Shaping a minibinder for a DUF6795 protein

A binder for this site must cover greasy side chains while satisfying the charged ones scattered among them. The target, a DUF6795 domain-containing protein from Cellvibrionaceae, presents a largely hydrophobic N-terminal helix beside strands and loops that mix nonpolar, acidic and basic residues.

Target sequence: MNKLTVIIILSFLSQEMFAMSFFNPGKTCVFSAVKAYVTYNGEPVKNATIIRRWEWKEEREERTQTDEHGYFEFPAAYESSVSRMLPIEIVIGQELFVVVDGTEKKIWAHAKRSADENSELKGREMKLSCELNEPMKTYGDYGLLQTLCSWEG

Starting binder, 72 residues with two helices: QNEEAKKFIKERIKKRKSGIKFVLKQFKEFAKEHDKDDEEYKEAKEIAKEIVENKEFIVKIYKKALKQIENQ

Here is the predicted structure of the unmutated complex.
Amino acid sequence: MNKLTVIIILSFLSQEMFAMSFFNPGKTCVFSAVKAYVTYNGEPVKNATIIRRWEWKEEREERTQTDEHGYFEFPAAYESSVSRMLPIEIVIGQELFVVVDGTEKKIWAHAKRSADENSELKGREMKLSCELNEPMKTYGDYGLLQTLCSWEG
Amino acid sequence: QNEEAKKFIKERIKKRKSGIKFVLKQFKEFAKEHDKDDEEYKEAKEIAKEIVENKEFIVKIYKKALKQIENQ
């Protein structure tokens, strides 16, 4: 059995192998741009540390702070693909946290299954309202999305 | 909605674990017919390794998602 036959057989087992890295397309959007307001009981959460954490092979994170209006933003994050041209599956772990009293409070958890920007919300920009007193909800129509944030659909 | 999401995740985990077993079995069969010093053997080994590592990573991410849903 040659290497081509092995690759074809192994790749066929997944059926989710529409991976962008099959031709090594250069860049993967690991976390789309986020623009959000953070509130607690309707009041802006000011000057709070926000952590954006993602895992695509290795875990990485970035930090920012909310302003006086509870607003924060992150630009889209990309990672280069330099692997061999194999049919691999894209699944990127994503989390957002607000640091409250020294404790990380998770506000977003998602398994992003596309390399495309804005795929988290089916092509919509991540413009979020995050009320910290709300419970985390699972959004089955968005795959594996869990968040206490809301957005305009 | 949580029950549908959990079913979705569990099925995907099971499918990837089965895929890992299949990949390793296919490489083992390939290896019987090749010398470890062959270029074809070395390349097939690296291909199998990359595919297994990808599937193992995906299982890790899905297990985290499953735990998150179970802790709601």

Initially, binder helix 1 lies against the target's helix and its L144, while helix 2 runs from target K3 past the R84–V91 stretch to E55 and Q146. All structures and outcomes here come from computation, so they are plausible but have not been checked by experiment. Each trial edits the best binder so far, called the reference, and is compared with it.

1. Q: What does I51→L do in helix 2?

A: It is predicted to improve binding, and becomes the reference. I51 packs on target L10, whereas L51 lightly touches target P87 and I88. Leucine branches farther from the backbone and may fit this loop better, even though binder E43 loses its salt bridge to target R84.

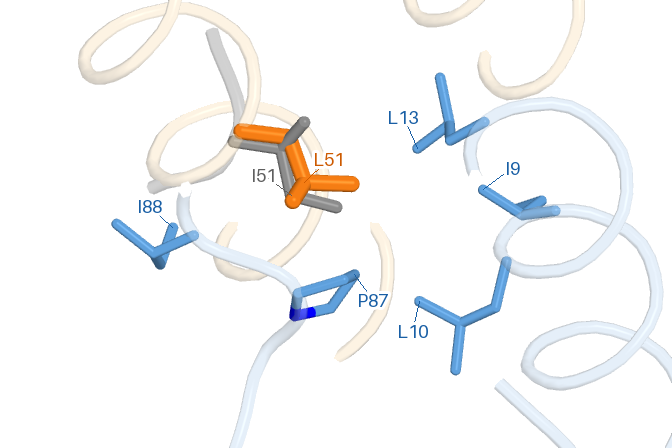
I51→L near target L10, P87 and I88, with the old side chain gray, the new one orange and target residues blue. In every panel, a dashed line is a polar contact in that particular model; some don't hold up in repeat predictions, and the text doesn't count them.

2. Q: How does D35→E + E40→D + K55→L fare?

A: The set is predicted to impair binding greatly. Loop position 35 stays out of contact. D40 packs on target N2 and makes a backbone hydrogen bond to it, where E40 only grazed it. L55 reaches target F12, whereas K55 had no lasting partner. The binder shifts, and the edits' separate effects are unknown.

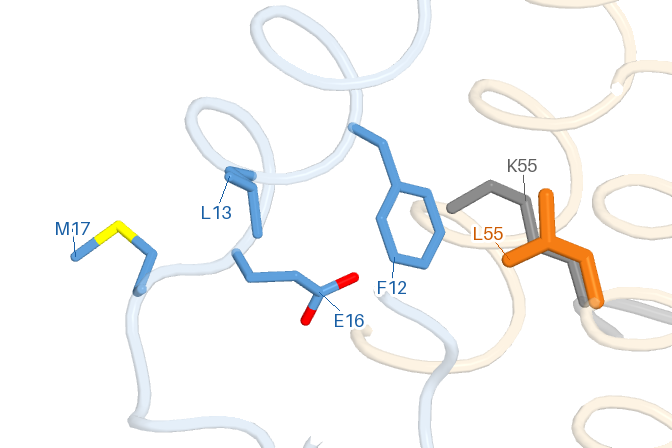
K55→L beside target F12, L13, E16 and M17.

3. Q: What follows from F22→W + E50→D + L51→M?

A: A large predicted loss of binding follows. In a shifted pose, binder position 22 trades hydrophobic target L13 for polar S11, and M51 moves to target I8 and F12. D50 keeps target L86 but loses the salt bridge to R84, perhaps because aspartate is too short.

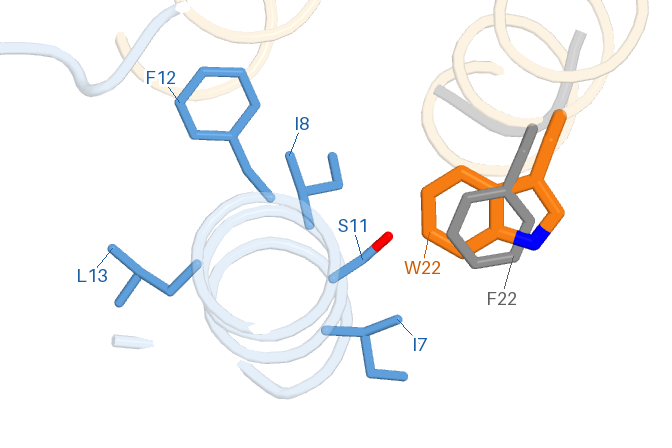
F22→W near target I7, S11 and L13.

4. Q: What about E40→D alone, in helix 2?

A: This is predicted to impair binding severely. Both residues only brush target N2, yet the binder moves, bringing its F30, I47 and L51 onto target L4, T5 and F12. The local contact explains little, though aspartate's lower helix propensity may matter. This edit could account for much of trial 2.

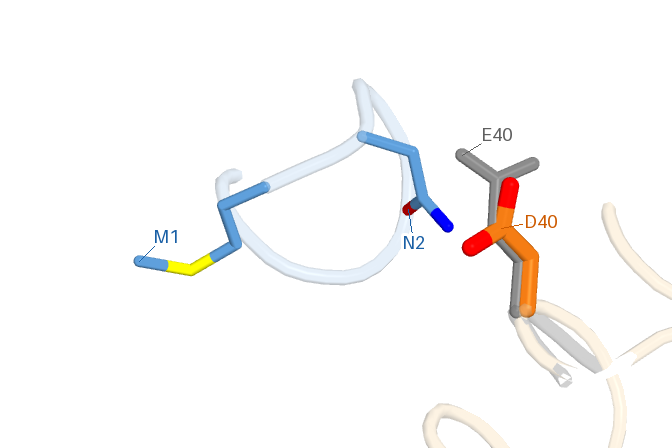
E40→D beside target M1 and N2.

5. Q: How does helix 2 take N54→Y + F57→T + Q68→F?

A: Predicted binding is greatly impaired. Y54 keeps asparagine's contacts with target I88 and the E89 backbone, adding hydrogen bonds to W56 and the V91 backbone. T57 keeps target E55 but loses W56 and K57, and F68 cannot make glutamine's hydrogen bonds to target K106 and Q146. The binder shifts off target L86, so local gains may cost packing elsewhere.

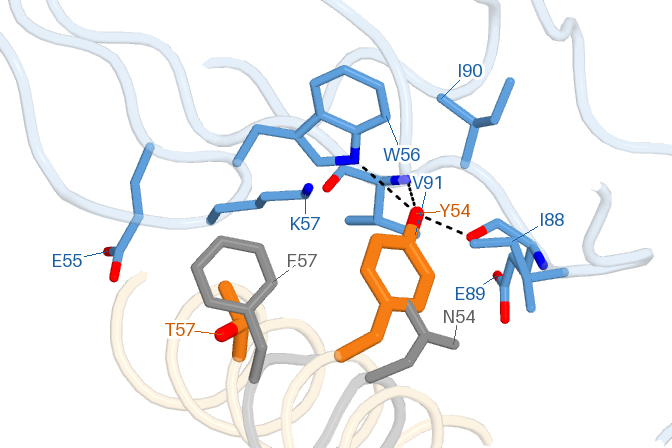
N54→Y + F57→T among target E55, W56, I88, E89 and V91.

6. Q: What is the effect of H34→Y, between the helices?

A: It is predicted to impair binding. H34 has no stable partner, and Y34 merely skims target M1. The larger ring gains almost no packing, but the contacts do not explain the loss.

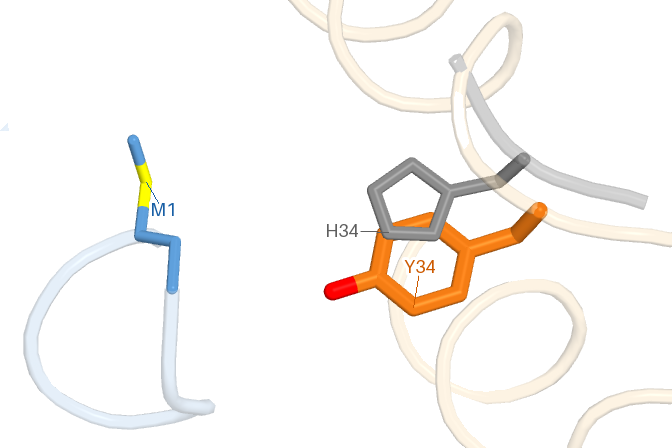
H34→Y near target M1.

7. Q: Where does A44→Q + L51→Y + N54→L lead?

A: It leads to a steep predicted drop in binding. Unlike alanine, Q44 reaches target L4 and T5, while Y51 packs on target I8, F12 and L86. Leucine's side chain cannot replace N54's hydrogen bond to the target E89 backbone. The pose changes and binder E50 loses target R84, so the new packing may displace useful polar pairs.

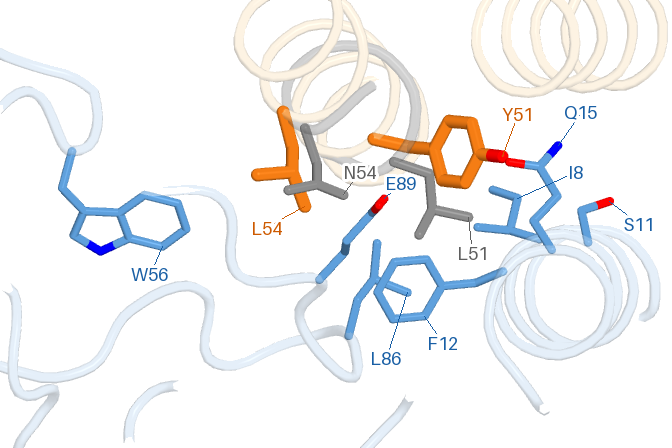
L51→Y + N54→L near target I8, F12, L86 and E89.

8. Q: What happens with K15→A + E40→Q + Y62→F?

A: These are predicted to impair binding heavily, and the model finds no reliable placement. In the reference, K15 grazes target Q15 and E16, E40 grazes N2, and Y62 packs on V91 and L144. Two charges and a hydroxyl disappear together, so no single cause can be assigned.

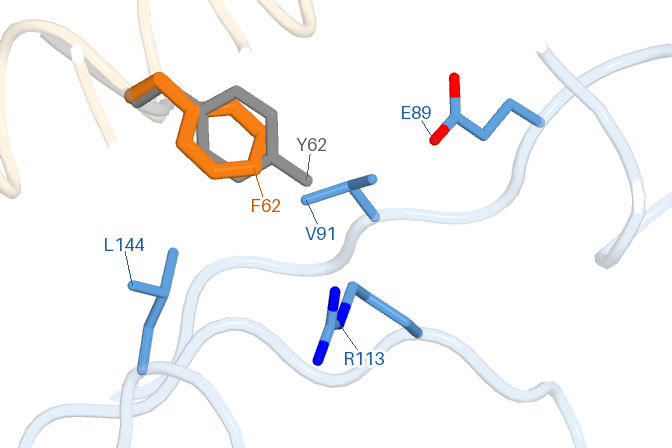
Y62→F, laid onto the reference's pose, near target E89, V91, R113 and L144.

9. Q: What comes of F22→H + E40→K + Q72→F?

A: Binding is predicted to weaken. H22 gives up phenylalanine's packing on target L13, and K40 loses touch with N2. At the binder's tip, F72 packs on target M136 and Q146, but the pose shifts and binder Q68 exchanges target K106 and Q146 for E95. The terminal packing apparently cannot offset the other changes.

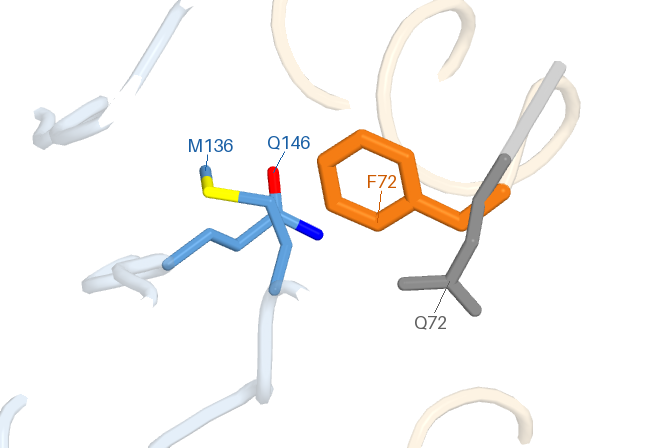
Q72→F beside target M136 and Q146.

10. Q: How does E46→F play out in helix 2?

A: The edit is predicted to impair binding. E46 has no persistent contact, while F46 packs on target R84 and binder E50 loses its salt bridge to that arginine. The ring may disrupt a charge pair worth more than the packing it adds.

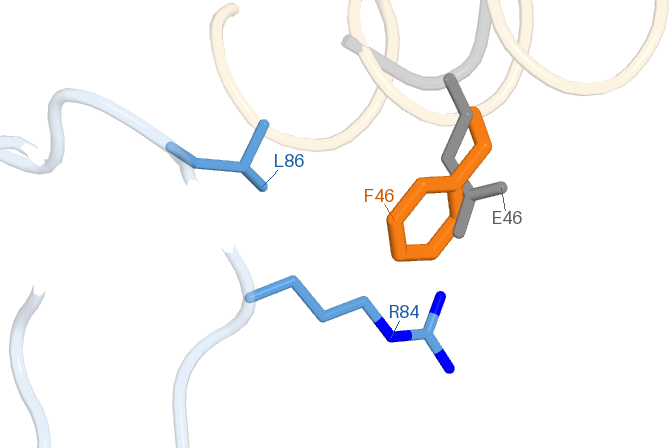
E46→F near target R84 and L86.

11. Q: And A5→M, early in helix 1?

A: Weaker binding is predicted. Alanine just touches target T138, while methionine packs on T138 and L144. The contacts give no clear reason, although confining a flexible side chain may cost more than it returns.

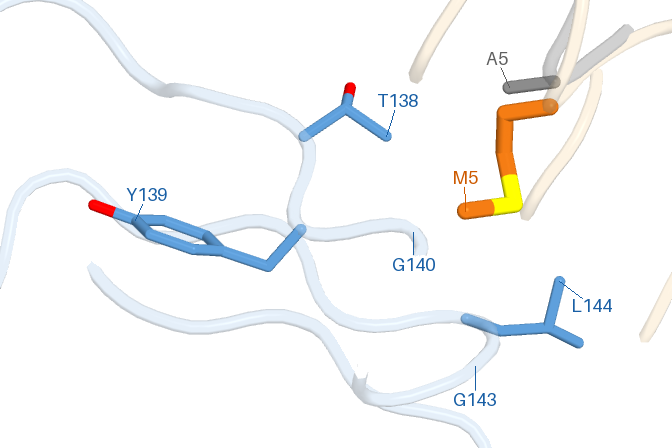
A5→M beside target T138 and L144.

12. Q: What does the charge reversal K55→E do in helix 2?

A: It is predicted to impair binding drastically, leaving the binder's placement uncertain. K55 has no regular target partner, so no lost contact explains this. Its positive charge, also removed in trial 2, may act at a distance on acidic target residues or stabilize the binder itself.

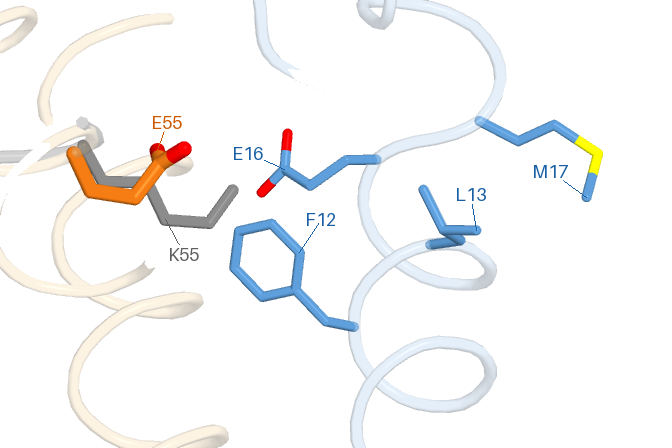
K55→E near target F12, L13, E16 and M17.

13. Q: How does the binder respond to K15→L + E39→G + K55→P?

A: Predicted binding falls sharply, with no dependable pose. Of the original residues, only K15 touches the target, lightly, at Q15 and E16. Glycine and proline both tend to destabilize helices, so helix 2 may suffer, and K55's charge is gone again.

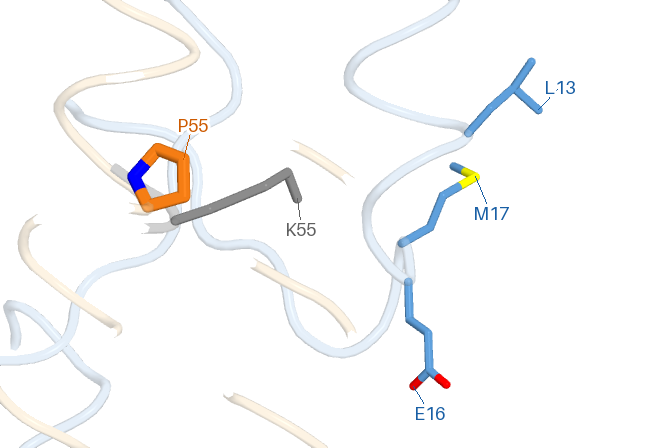
K55→P near target L13, E16 and M17.

14. Q: What results from F22→W + A44→D + L51→M?

A: The combination is predicted to impair binding markedly. W22 leaves target L13 for I7 and S11. D44 gains a hydrogen bond to target N2 and packing on L4, and M51 lies on target I8 and F12. The W22 and M51 pairing recurs from trial 3, which suggests a poor fit against the target helix without isolating either edit.

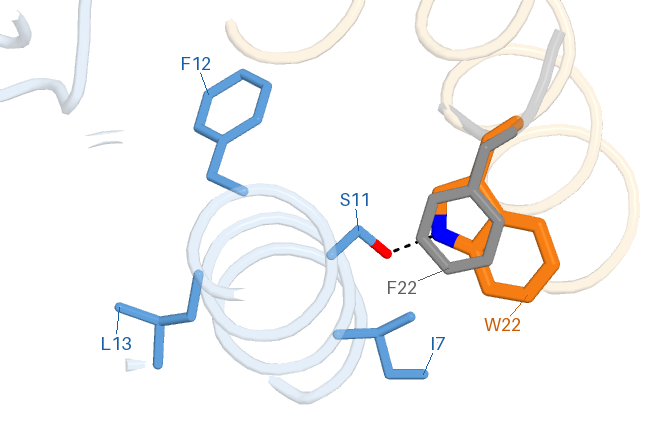
F22→W among target I7, S11, F12 and L13.

15. Q: What is the outcome of V23→I + K55→Q + K60→A?

A: The predicted impairment is large, and no trustworthy pose emerges. V23 and K55 lack consistent contacts in the reference, but K60 forms a salt bridge with target E55 that alanine cannot. Losing either lysine could contribute.

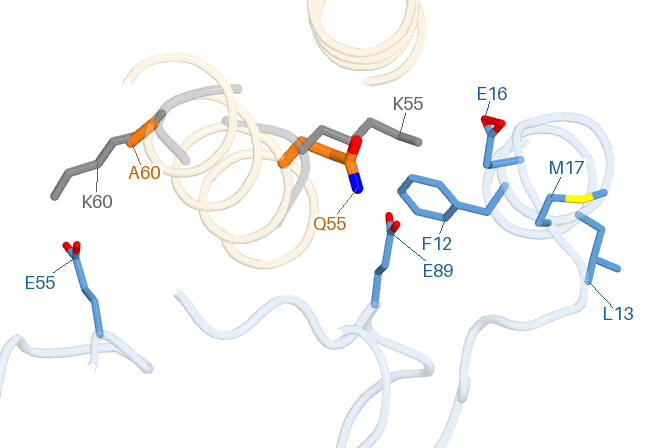
K55→Q + K60→A with target F12, E16, E55 and E89.

16. Q: How does K15→R + F57→H + Q68→R perform?

A: Together these are predicted to improve binding, and all three enter the reference. R15 turns a glancing contact into a salt bridge with target E16. H57 keeps packing on target E55 and W56, loses K57, and hydrogen-bonds to the V91 backbone. R68 retains a hydrogen bond to target Q146 and packs on A109, though it sits near the like charge of K106. The new polar pairs plausibly help, but credit belongs to the set.

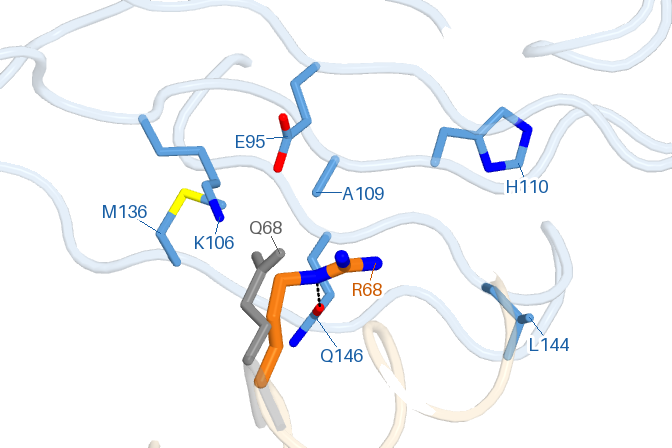
Q68→R among target E95, K106, A109 and Q146.

17. Q: What does A5→M + I58→N + A65→M bring?

A: It is predicted to impair binding substantially. M5 packs on target T138 and L144, and M65 also presses on L144, which A65 only grazed. N58 keeps target V91 but swaps packing on E89 for hydrogen bonds. The pose shifts, possibly through crowding at L144 or loss of isoleucine's nonpolar surface, and A5→M was already unfavorable alone.

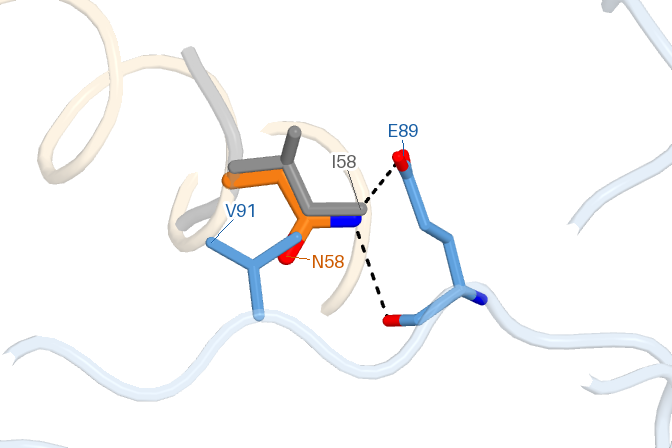
I58→N beside target E89 and V91.

18. Q: What happens with H57→R in helix 2?

A: Binding is predicted to be far weaker. Arginine loses histidine's packing on target E55 and W56 and its hydrogen bond to the V91 backbone, lying instead against positively charged target K57. Binder I61 also leaves target E55. A compact ring seems to suit this spot better than a long cation.

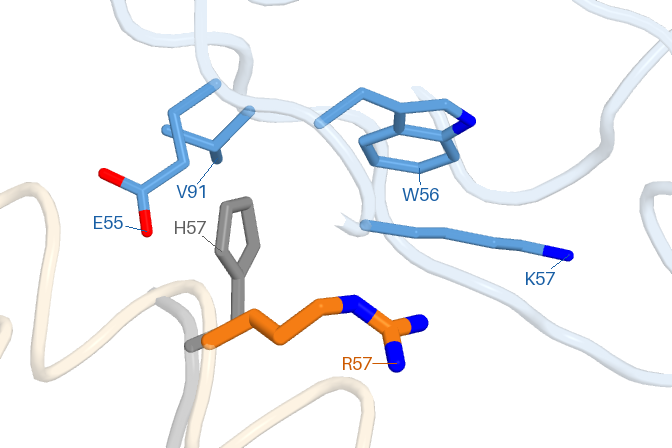
H57→R among target E55, W56, K57 and V91.

19. Q: What is the effect of A44→Q + E46→R + K60→P?

A: The set is predicted to impair binding severely, with no credible placement. In the reference, A44 brushes target I7 and E46 brushes R84, which arginine might repel. Proline removes K60's salt bridge to target E55 and may kink helix 2. These effects cannot be separated.

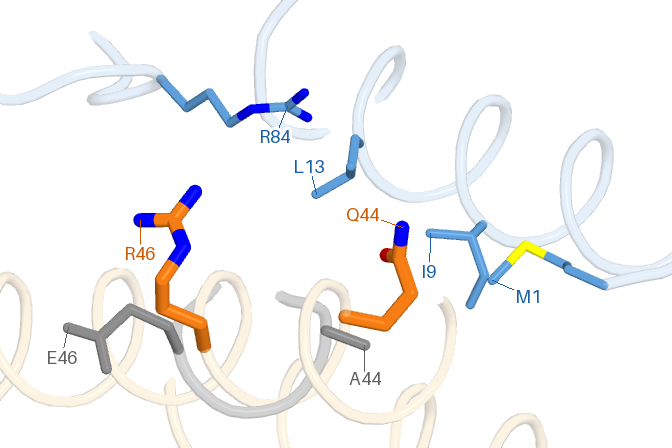
A44→Q + E46→R near target M1, I9, L13 and R84.

The best design is the reference from trial 16, carrying K15→R + I51→L + F57→H + Q68→R. It is predicted to bind far better than the start, with a confidently modelled interface.

Final sequence: QNEEAKKFIKERIKRRKSGIKFVLKQFKEFAKEHDKDDEEYKEAKEIAKELVENKEHIVKIYKKALKRIENQ

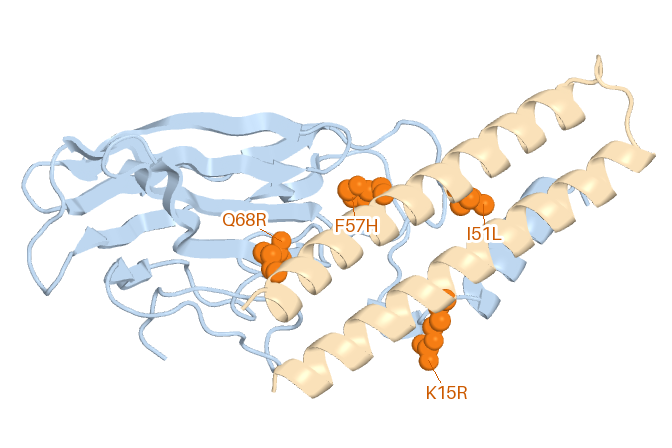
The final complex, with the target pale blue, the binder pale orange and side chains that differ from the start as orange spheres.

For this target, the predictions favor a nonpolar strip bordered by matched charges. Binder F22 and Q26 cover target L10, while I47 and L51 meet the target helix and L86–P87. Binder I58, I61 and Y62 surround target V91, and I9 and Y62 rest on L144.

Around that strip, the modelled interface places binder R12 and R15 against target E16, R16 against E89, K60 and K64 against E55, and acidic E50 against R84. Compact polar side chains, binder N54 and H57, hydrogen-bond to the target backbone at E89 and V91, while R68 reaches target Q146. Many of these positions were never varied alone, so their roles are inferred from the structure.

The predictions also favor keeping binder E40 and K55 despite their scant contact. They argue against bulkier side chains at 5, 34 and 46, arginine at 57 and, less directly, proline or glycine in helix 2. Extra contact alone is a poor guide: new packing on target F12 repeatedly accompanies weaker predicted binding, often with the whole binder displaced.